Biochemist: The target is a LacI-family transcriptional regulator from Actinomycetes, possibly just one domain of it.

Target sequence: MDAIFAASDLMAVGVLRALSRAGRRVPDDVAVIGFDDLPVGQHTDPPLTTVRQPVEEMGARMTRELIGLIVGGPVAPRRIVLDTELVLRASA

Starting antibody Fv, numbered sequentially along each chain: VH: QVQLVQSGAEVKKPGASVKVSCKVSGYDFTRGEKHWVRQAPGKGLEWMGGFMPYLRKAIYAQKFQGRVTMTEDTSTDTAYMELSSLRSEDTAVYYCATNFYGEDTGREENPWGQGTLVTVSS VL: QSVVTQPPSVSAAPGQKVTISCSGSSSKFEDDSVSWYQQLPGTAPKLLIYDNNQRPSGIPDRFSGSKSGTSATLGITGLQTGDEADYYCGTEDDVIGVSVFGGGTKLTVL

Backbone model:
Amino acid sequence: MDAIFAASDLMAVGVLRALSRAGRRVPDDVAVIGFDDLPVGQHTDPPLTTVRQPVEEMGARMTRELIGLIVGGPVAPRRIVLDTELVLRASA
Amino acid sequence: QVQLVQSGAEVKKPGASVKVSCKVSGYDFTRGEKHWVRQAPGKGLEWMGGFMPYLRKAIYAQKFQGRVTMTEDTSTDTAYMELSSLRSEDTAVYYCATNFYGEDTGREENPWGQGTLVTVSS
Amino acid sequence: QSVVTQPPSVSAAPGQKVTISCSGSSSKFEDDSVSWYQQLPGTAPKLLIYDNNQRPSGIPDRFSGSKSGTSATLGITGLQTGDEADYYCGTEDDVIGVSVFGGGTKLTVL
């Protein structure tokens, strides 16, 4: 396996620690991608490539949907797709 | 064979600093952490901190924050621990240690240095 | 920081089994990995168990580890007089590697 996509940036730090102990170079031997763009990922070696969620937009959309359910009663289920952003650093 | 060889014993006065070296041979120095652990006479083991290559910095135990610096020199495969503002209670054996996964076994290996006695006396 | 507690001493006869306990003061202990170290008199510590229950190469299977909740246990079967030593548990954070040692347990083999 030449790449690992970790479910969170904290998991990705744990992956980097394990790869360091195993003597595997990142990204040259194994690419590592985190998730959530936490501040710790800016300071790892290498700095962590990750995916940023639009958390402010997510919060605003969830709140508007909840208010709509409260005042408007039952509505049809909706699928809302929000953009994520790939944050390119050096781990991938 | 992996070896961690530490610098020799030191006698220091209160208020001075000490810098202990730990030269590593027999494996790739850049893999894994280098930890520093001390043991006062007749007492238990005390983790002081370690250099974490995946964070590009040392992390220190809270008790030592502000007094300890841990560095590495990859050109000589040597780790260093410097402790400042020494007190008599800093008299201890100071160990370096590392952890890595054995390439053939996948199991953790944890070699330790021989220890460096630092005596702080007036 | 977390406090990790061990009994100060245990004893058992040669050939017997002994267990040494290690307990954490906080729920963080449940997320940490537990390691066990043997320290023979005048020597550096030696790793016996890592990741709660794994043995490094060269450690015989009469040494075992387990962890449940805020408690961990080192088990030693077939005790030998050469097992007389101090035993330390250590916890470490799997993400950034911050570590804490217990106070140590002196094992006497009588």

Structural biologist: All the structures and outcomes here come from computation, and none from experiment.

Biochemist: Is the H:L55F candidate, altered in heavy-chain CDR-H2, predicted to bind less or more avidly than the starting design?

Structural biologist: About equally, so the start remains the current lead. H:Leu55 only grazes target Val13, Val40, His43 and Thr44, while the larger phenylalanine rests against them. However, H:Tyr54 loses target Val13, and H:Arg56 loses its hydrogen bond to the target Thr44 backbone. Gains and losses may cancel.

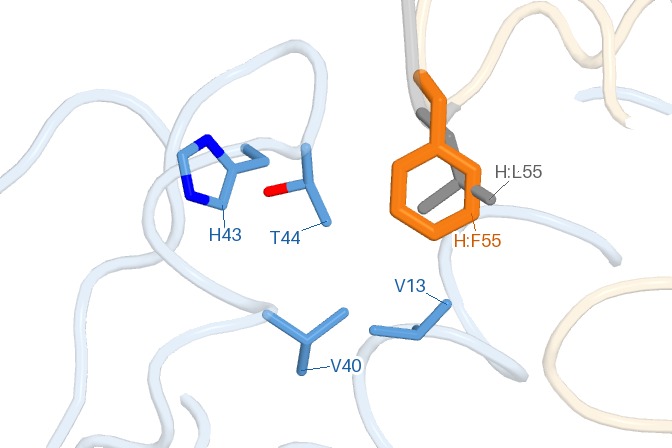
H:L55F beside target Val13, Val40, His43 and Thr44, with the old side chain gray, the new one orange and target residues blue. These views use one predicted model apiece and draw its polar contacts as dashes; the text counts only contacts that most of the models share.

Biochemist: Is L:V95M, in light-chain CDR-L3, predicted to strengthen or weaken binding?

Structural biologist: Neither, and it is not kept. Valine sits against target Val13, whereas the longer methionine reaches Leu10, Met11 and Gly14 instead. H:Tyr54 also loses a hydrogen bond to target Arg17. It looks like one hydrophobic contact traded for another.

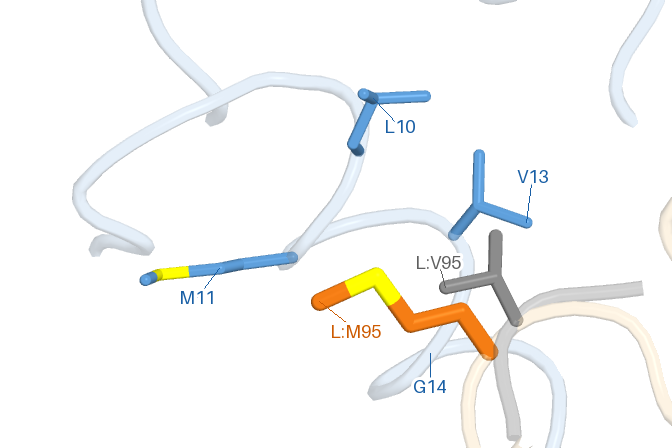
L:V95M with target Leu10, Met11, Val13 and Gly14.

Biochemist: Is modelled binding worse or better with L:G97L, in the same loop?

Structural biologist: Essentially unchanged, so glycine stays. Either residue only brushes target Arg17, and the added bulk finds no real purchase. Nearby, L:Asp94 loses its backbone hydrogen bond to that arginine and L:Val95 leaves target Val13, at no evident cost.

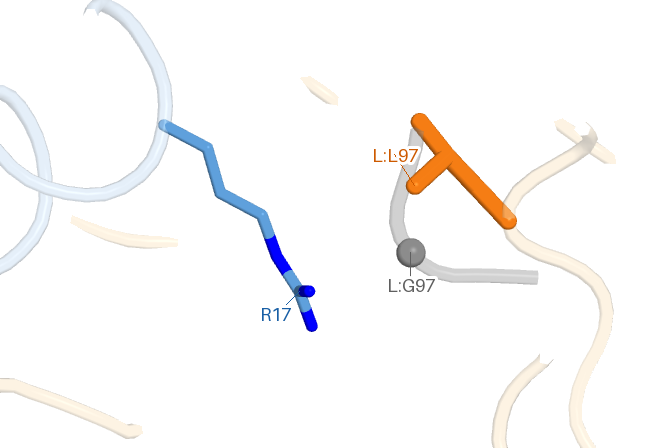
L:G97L near target Arg17.

Biochemist: Compare L:D94S, also in CDR-L3, with the current lead. Which is expected to bind more tightly?

Structural biologist: They look equivalent, and the lead stands. Both residues hydrogen-bond to target Arg17 through their own backbone, which probably explains why the negative charge is dispensable.

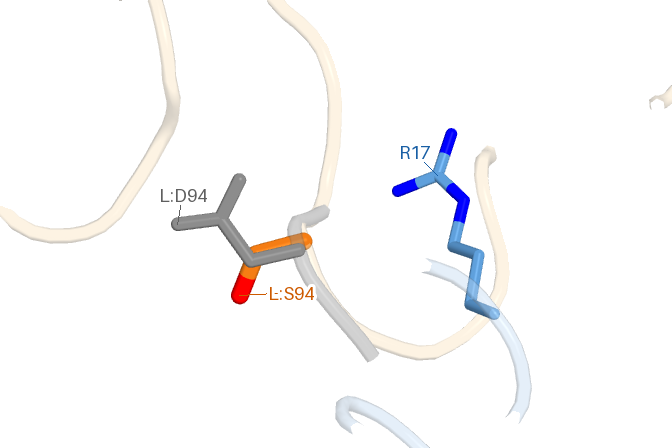
L:D94S with target Arg17.

Biochemist: In which direction does H:R31Y, in CDR-H1, push predicted binding?

Structural biologist: Sharply upward, and this candidate becomes the current lead. H:Arg31 hydrogen-bonds to the backbone of target Arg21 and lies against Gly23. Tyrosine gives up that bond but covers both Ser20 and Gly23, where a target helix runs into a loop. With target Arg21, Arg24 and Arg25 nearby, a neutral ring plausibly fits better than another positive charge.

The surroundings shift too. Target Arg21 exchanges its salt bridges with H:Glu33 and H:Glu108 for one with L:Asp51, and gains a hydrogen bond from the H:Asn99 backbone. L:Val95 picks up target Gly14, while H:Tyr101 loses target Ala22. The benefit may therefore extend beyond the ring itself.

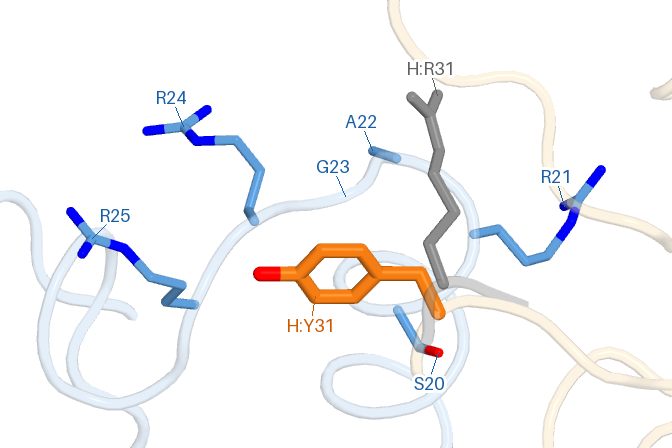
H:R31Y beside the target stretch from Ser20 to Arg25.

Biochemist: Does adding H:Y101M, in CDR-H3, make the predicted binding less or more avid?

Structural biologist: More avid, so the current lead now carries H:R31Y+H:Y101M. Both residues lie against target Arg21 and share a backbone-to-backbone hydrogen bond with it. That arginine actually loses the H:Asn99 backbone bond and its contact with H:Phe100. Flexible methionine might fit its long side chain more comfortably, but the contacts do not explain the gain.

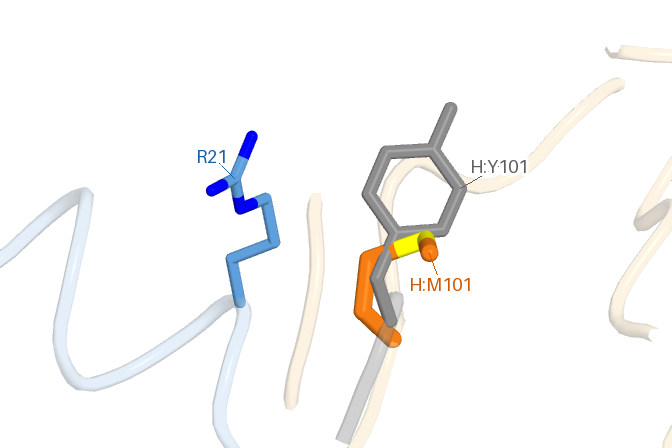
H:Y101M against target Arg21.

Biochemist: Should we expect H:N99D, in the same loop, to strengthen or weaken binding?

Structural biologist: Neither, so asparagine is retained. Aspartate touches target Arg21 as asparagine does, without forming a salt bridge. H:Phe100 takes over from H:Met101 in packing against that arginine. The L:Asp93 backbone gains a hydrogen bond to target Arg17, while H:Gly32 loses its backbone pairing with target Ser20. Placing an acid near an arginine does not guarantee a benefit.

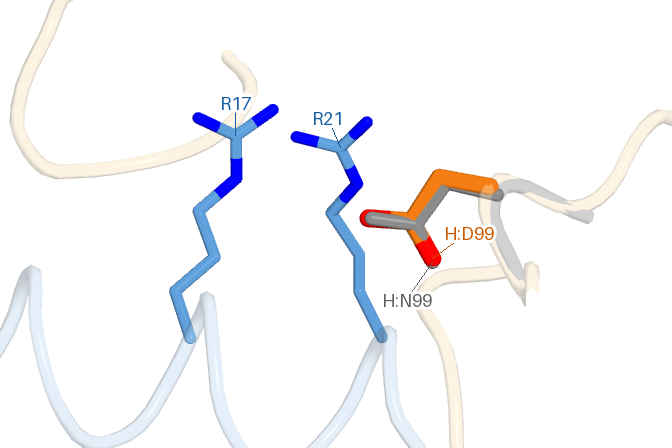
H:N99D with target Arg17 and Arg21.

Biochemist: Is computed binding worse or better with L:Y50M, in the light-chain framework?

Structural biologist: Much worse, and it is dropped. L:Tyr50 has only a glancing contact with target Arg21, yet the methionine candidate has no reliable bound arrangement. So slight a contact cannot readily explain this. The ring may support its neighbour L:Asp51 or the adjacent loops.

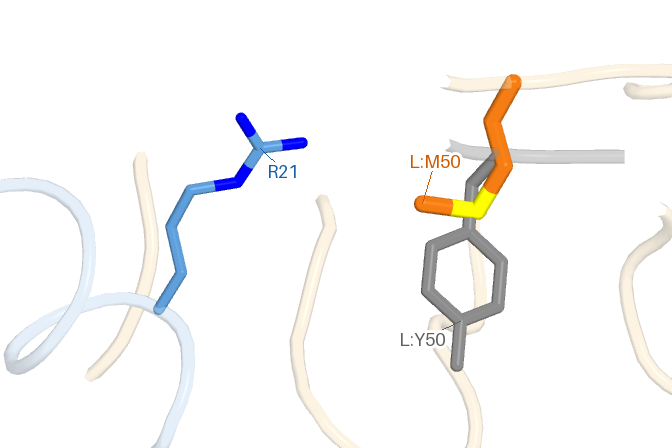
L:Y50M near target Arg21.

Biochemist: Which is predicted to hold the target more tightly, the current lead or L:I96W, in CDR-L3?

Structural biologist: They come out alike, so the lead stays. Isoleucine just skims target Arg17, while tryptophan reaches the hydrophobic Leu10 and Val40. Covering more nonpolar surface here brings no apparent reward.

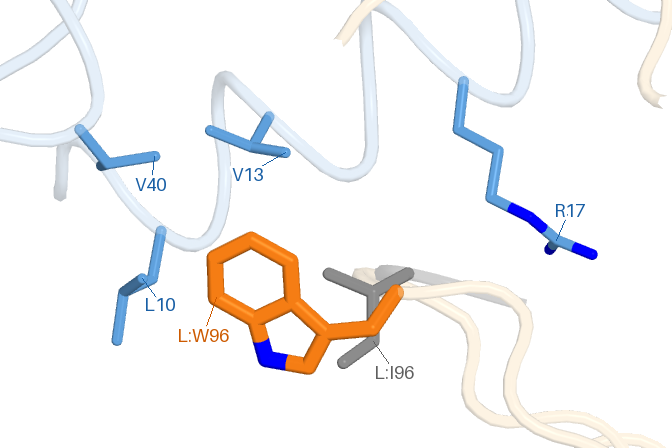
L:I96W with target Leu10, Val13, Arg17 and Val40.

Biochemist: Which way does L:D94A move modelled binding?

Structural biologist: It stays put, and the substitution is left out. In this lead, L:Asp94 is only at the fringe of target Gly14 and Arg17, as is alanine. Together with the serine result, this suggests that the side chain contributes little.

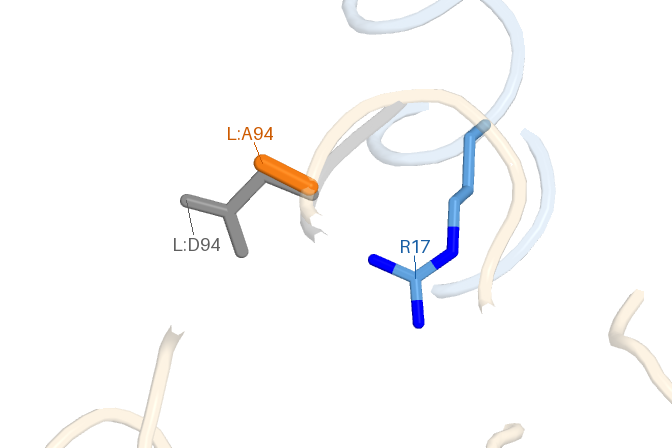
L:D94A near target Arg17.

Biochemist: Is H:E103Q, in CDR-H3, expected to bind less or more avidly than the current lead?

Structural biologist: About equally, so glutamate remains. Its backbone hydrogen-bonds to that of target Ala22, whereas glutamine makes no lasting contact. The salt bridge between H:Arg56 and target Asp45 also disappears. Neither interaction seems essential.

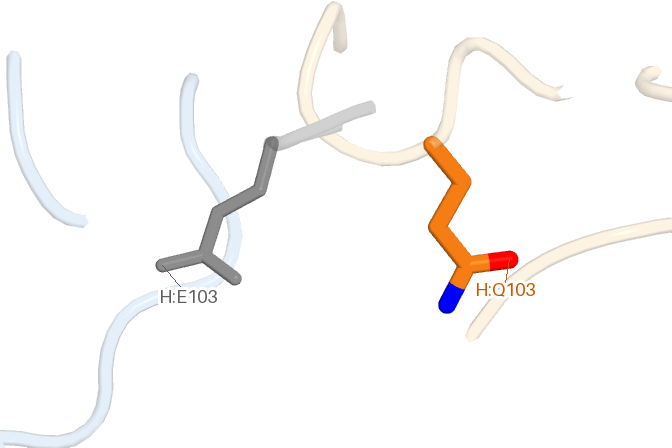
H:E103Q, with the old binder laid onto the new pose and no target residue close enough to draw.

Biochemist: Is H:E33Q, in CDR-H1, predicted to strengthen or weaken binding?

Structural biologist: To weaken it greatly, so it is discarded. H:Glu33 lies along target Arg17 and forms a salt bridge with it. With glutamine, no dependable complex emerges. Since glutamine is similar in shape but neutral, the charge is probably what matters. The same exchange is tolerated at H:Glu103, which makes no salt bridge to the target.

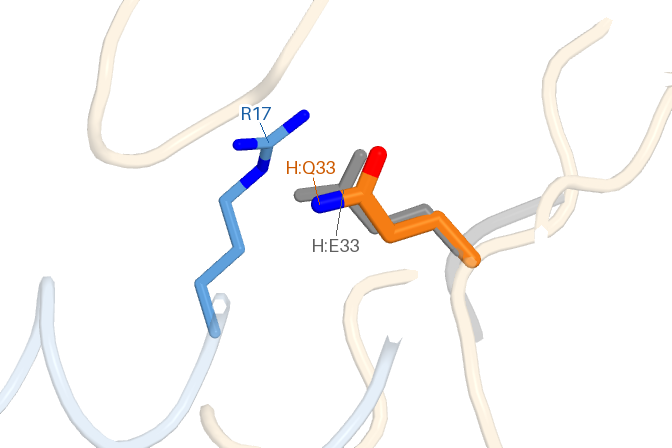
H:E33Q with target Arg17.

Biochemist: Is predicted binding worse or better with H:Y31R, which restores the starting residue?

Structural biologist: Far worse, so tyrosine stays. The lead has its ring over target Ser20 and Gly23, while the arginine candidate cannot be placed with confidence. This supports the preference for tyrosine beside this positive patch, and suggests that H:Met101 cannot make up for its loss.

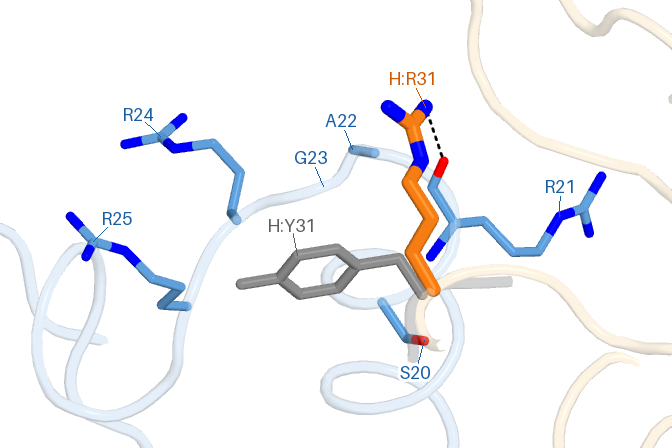
H:Y31R beside the target stretch from Ser20 to Arg25.

Biochemist: Compare H:Y54P, in CDR-H2, with the current lead. Which binds more tightly in the predictions?

Structural biologist: The lead, by a wide margin, and it is kept. H:Tyr54 spans target Val13, Leu16 and Arg17, and pairs its backbone with that of Asp45. Proline keeps the pairing and touches Leu16, Arg17 and Ser20, but misses Val13. H:Glu33 also stops packing against target Arg17. New backbone hydrogen bonds from L:Asp93 and L:Asp94 to that arginine, and an L:Val95 contact with target Leu10, do not compensate. Proline may be too small or too constraining.

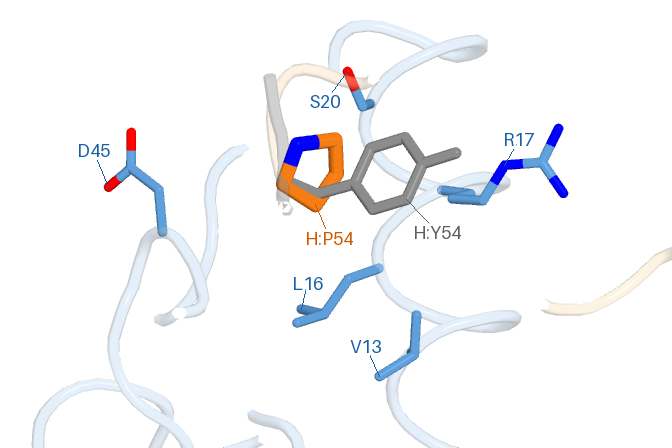
H:Y54P with target Val13, Leu16, Arg17, Ser20 and Asp45.

Biochemist: In which direction does H:Y54M push computed binding?

Structural biologist: Steeply downward, so it is not adopted. Methionine retains target Leu16, Arg17 and the Asp45 backbone bond, but it too misses Val13. Since a flexible residue also fares badly, proline's rigidity is unlikely to be the whole story. The broad aromatic ring seems to matter. H:L55F loses the same Val13 contact without penalty, but there the new phenylalanine covers that valine.

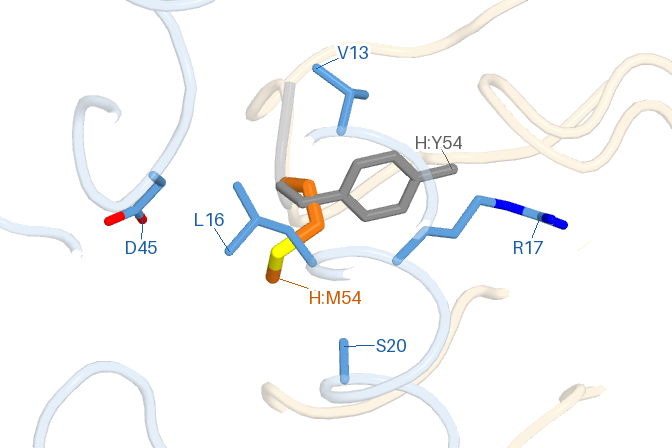
H:Y54M with target Val13, Leu16, Arg17, Ser20 and Asp45.

Biochemist: Which design comes out best overall?

Structural biologist: H:R31Y+H:Y101M. It is predicted to bind far better than the start, although its modelled interface is only moderately certain.

Final sequence: VH: QVQLVQSGAEVKKPGASVKVSCKVSGYDFTYGEKHWVRQAPGKGLEWMGGFMPYLRKAIYAQKFQGRVTMTEDTSTDTAYMELSSLRSEDTAVYYCATNFMGEDTGREENPWGQGTLVTVSS VL: QSVVTQPPSVSAAPGQKVTISCSGSSSKFEDDSVSWYQQLPGTAPKLLIYDNNQRPSGIPDRFSGSKSGTSATLGITGLQTGDEADYYCGTEDDVIGVSVFGGGTKLTVL

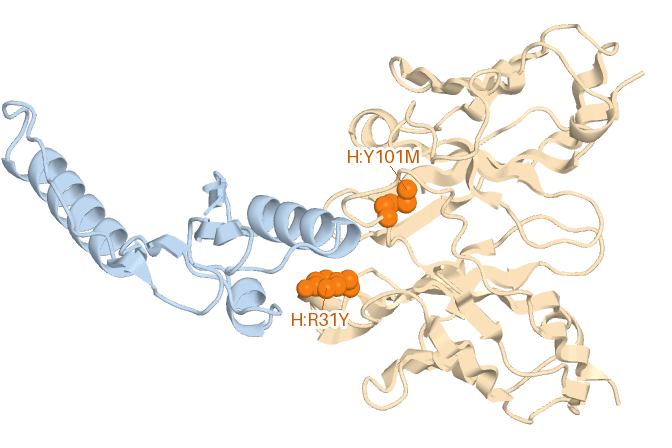
The whole final complex, with the target pale blue, the binder pale orange and side chains that differ from the start as orange spheres.

Biochemist: What does this target want from a binder?

Structural biologist: The predictions favor a binder centred on the target helix bearing Arg17 and Arg21, with acids placed to form salt bridges. H:Glu33 and L:Glu92 meet Arg17, and L:Asp51 meets Arg21, though of these only H:Glu33 is probed by substitution. They also favor tyrosine at H:31 over target Ser20 and Gly23, and at H:54 across target Val13, Leu16 and Arg17. Methionine is preferred to tyrosine at H:101, against target Arg21. Backbone hydrogen bonds from H:Gly32, H:Tyr54 and CDR-H3 complete the modelled fit.

The predictions argue against arginine at H:31, neutralizing H:Glu33, or giving up the rings of H:Tyr54 and L:Tyr50, however marginal the latter looks. Extra bulk at H:55 or L:95 to L:97 brings no predicted gain, and neither do the charge changes tried at L:94, H:99 and H:103.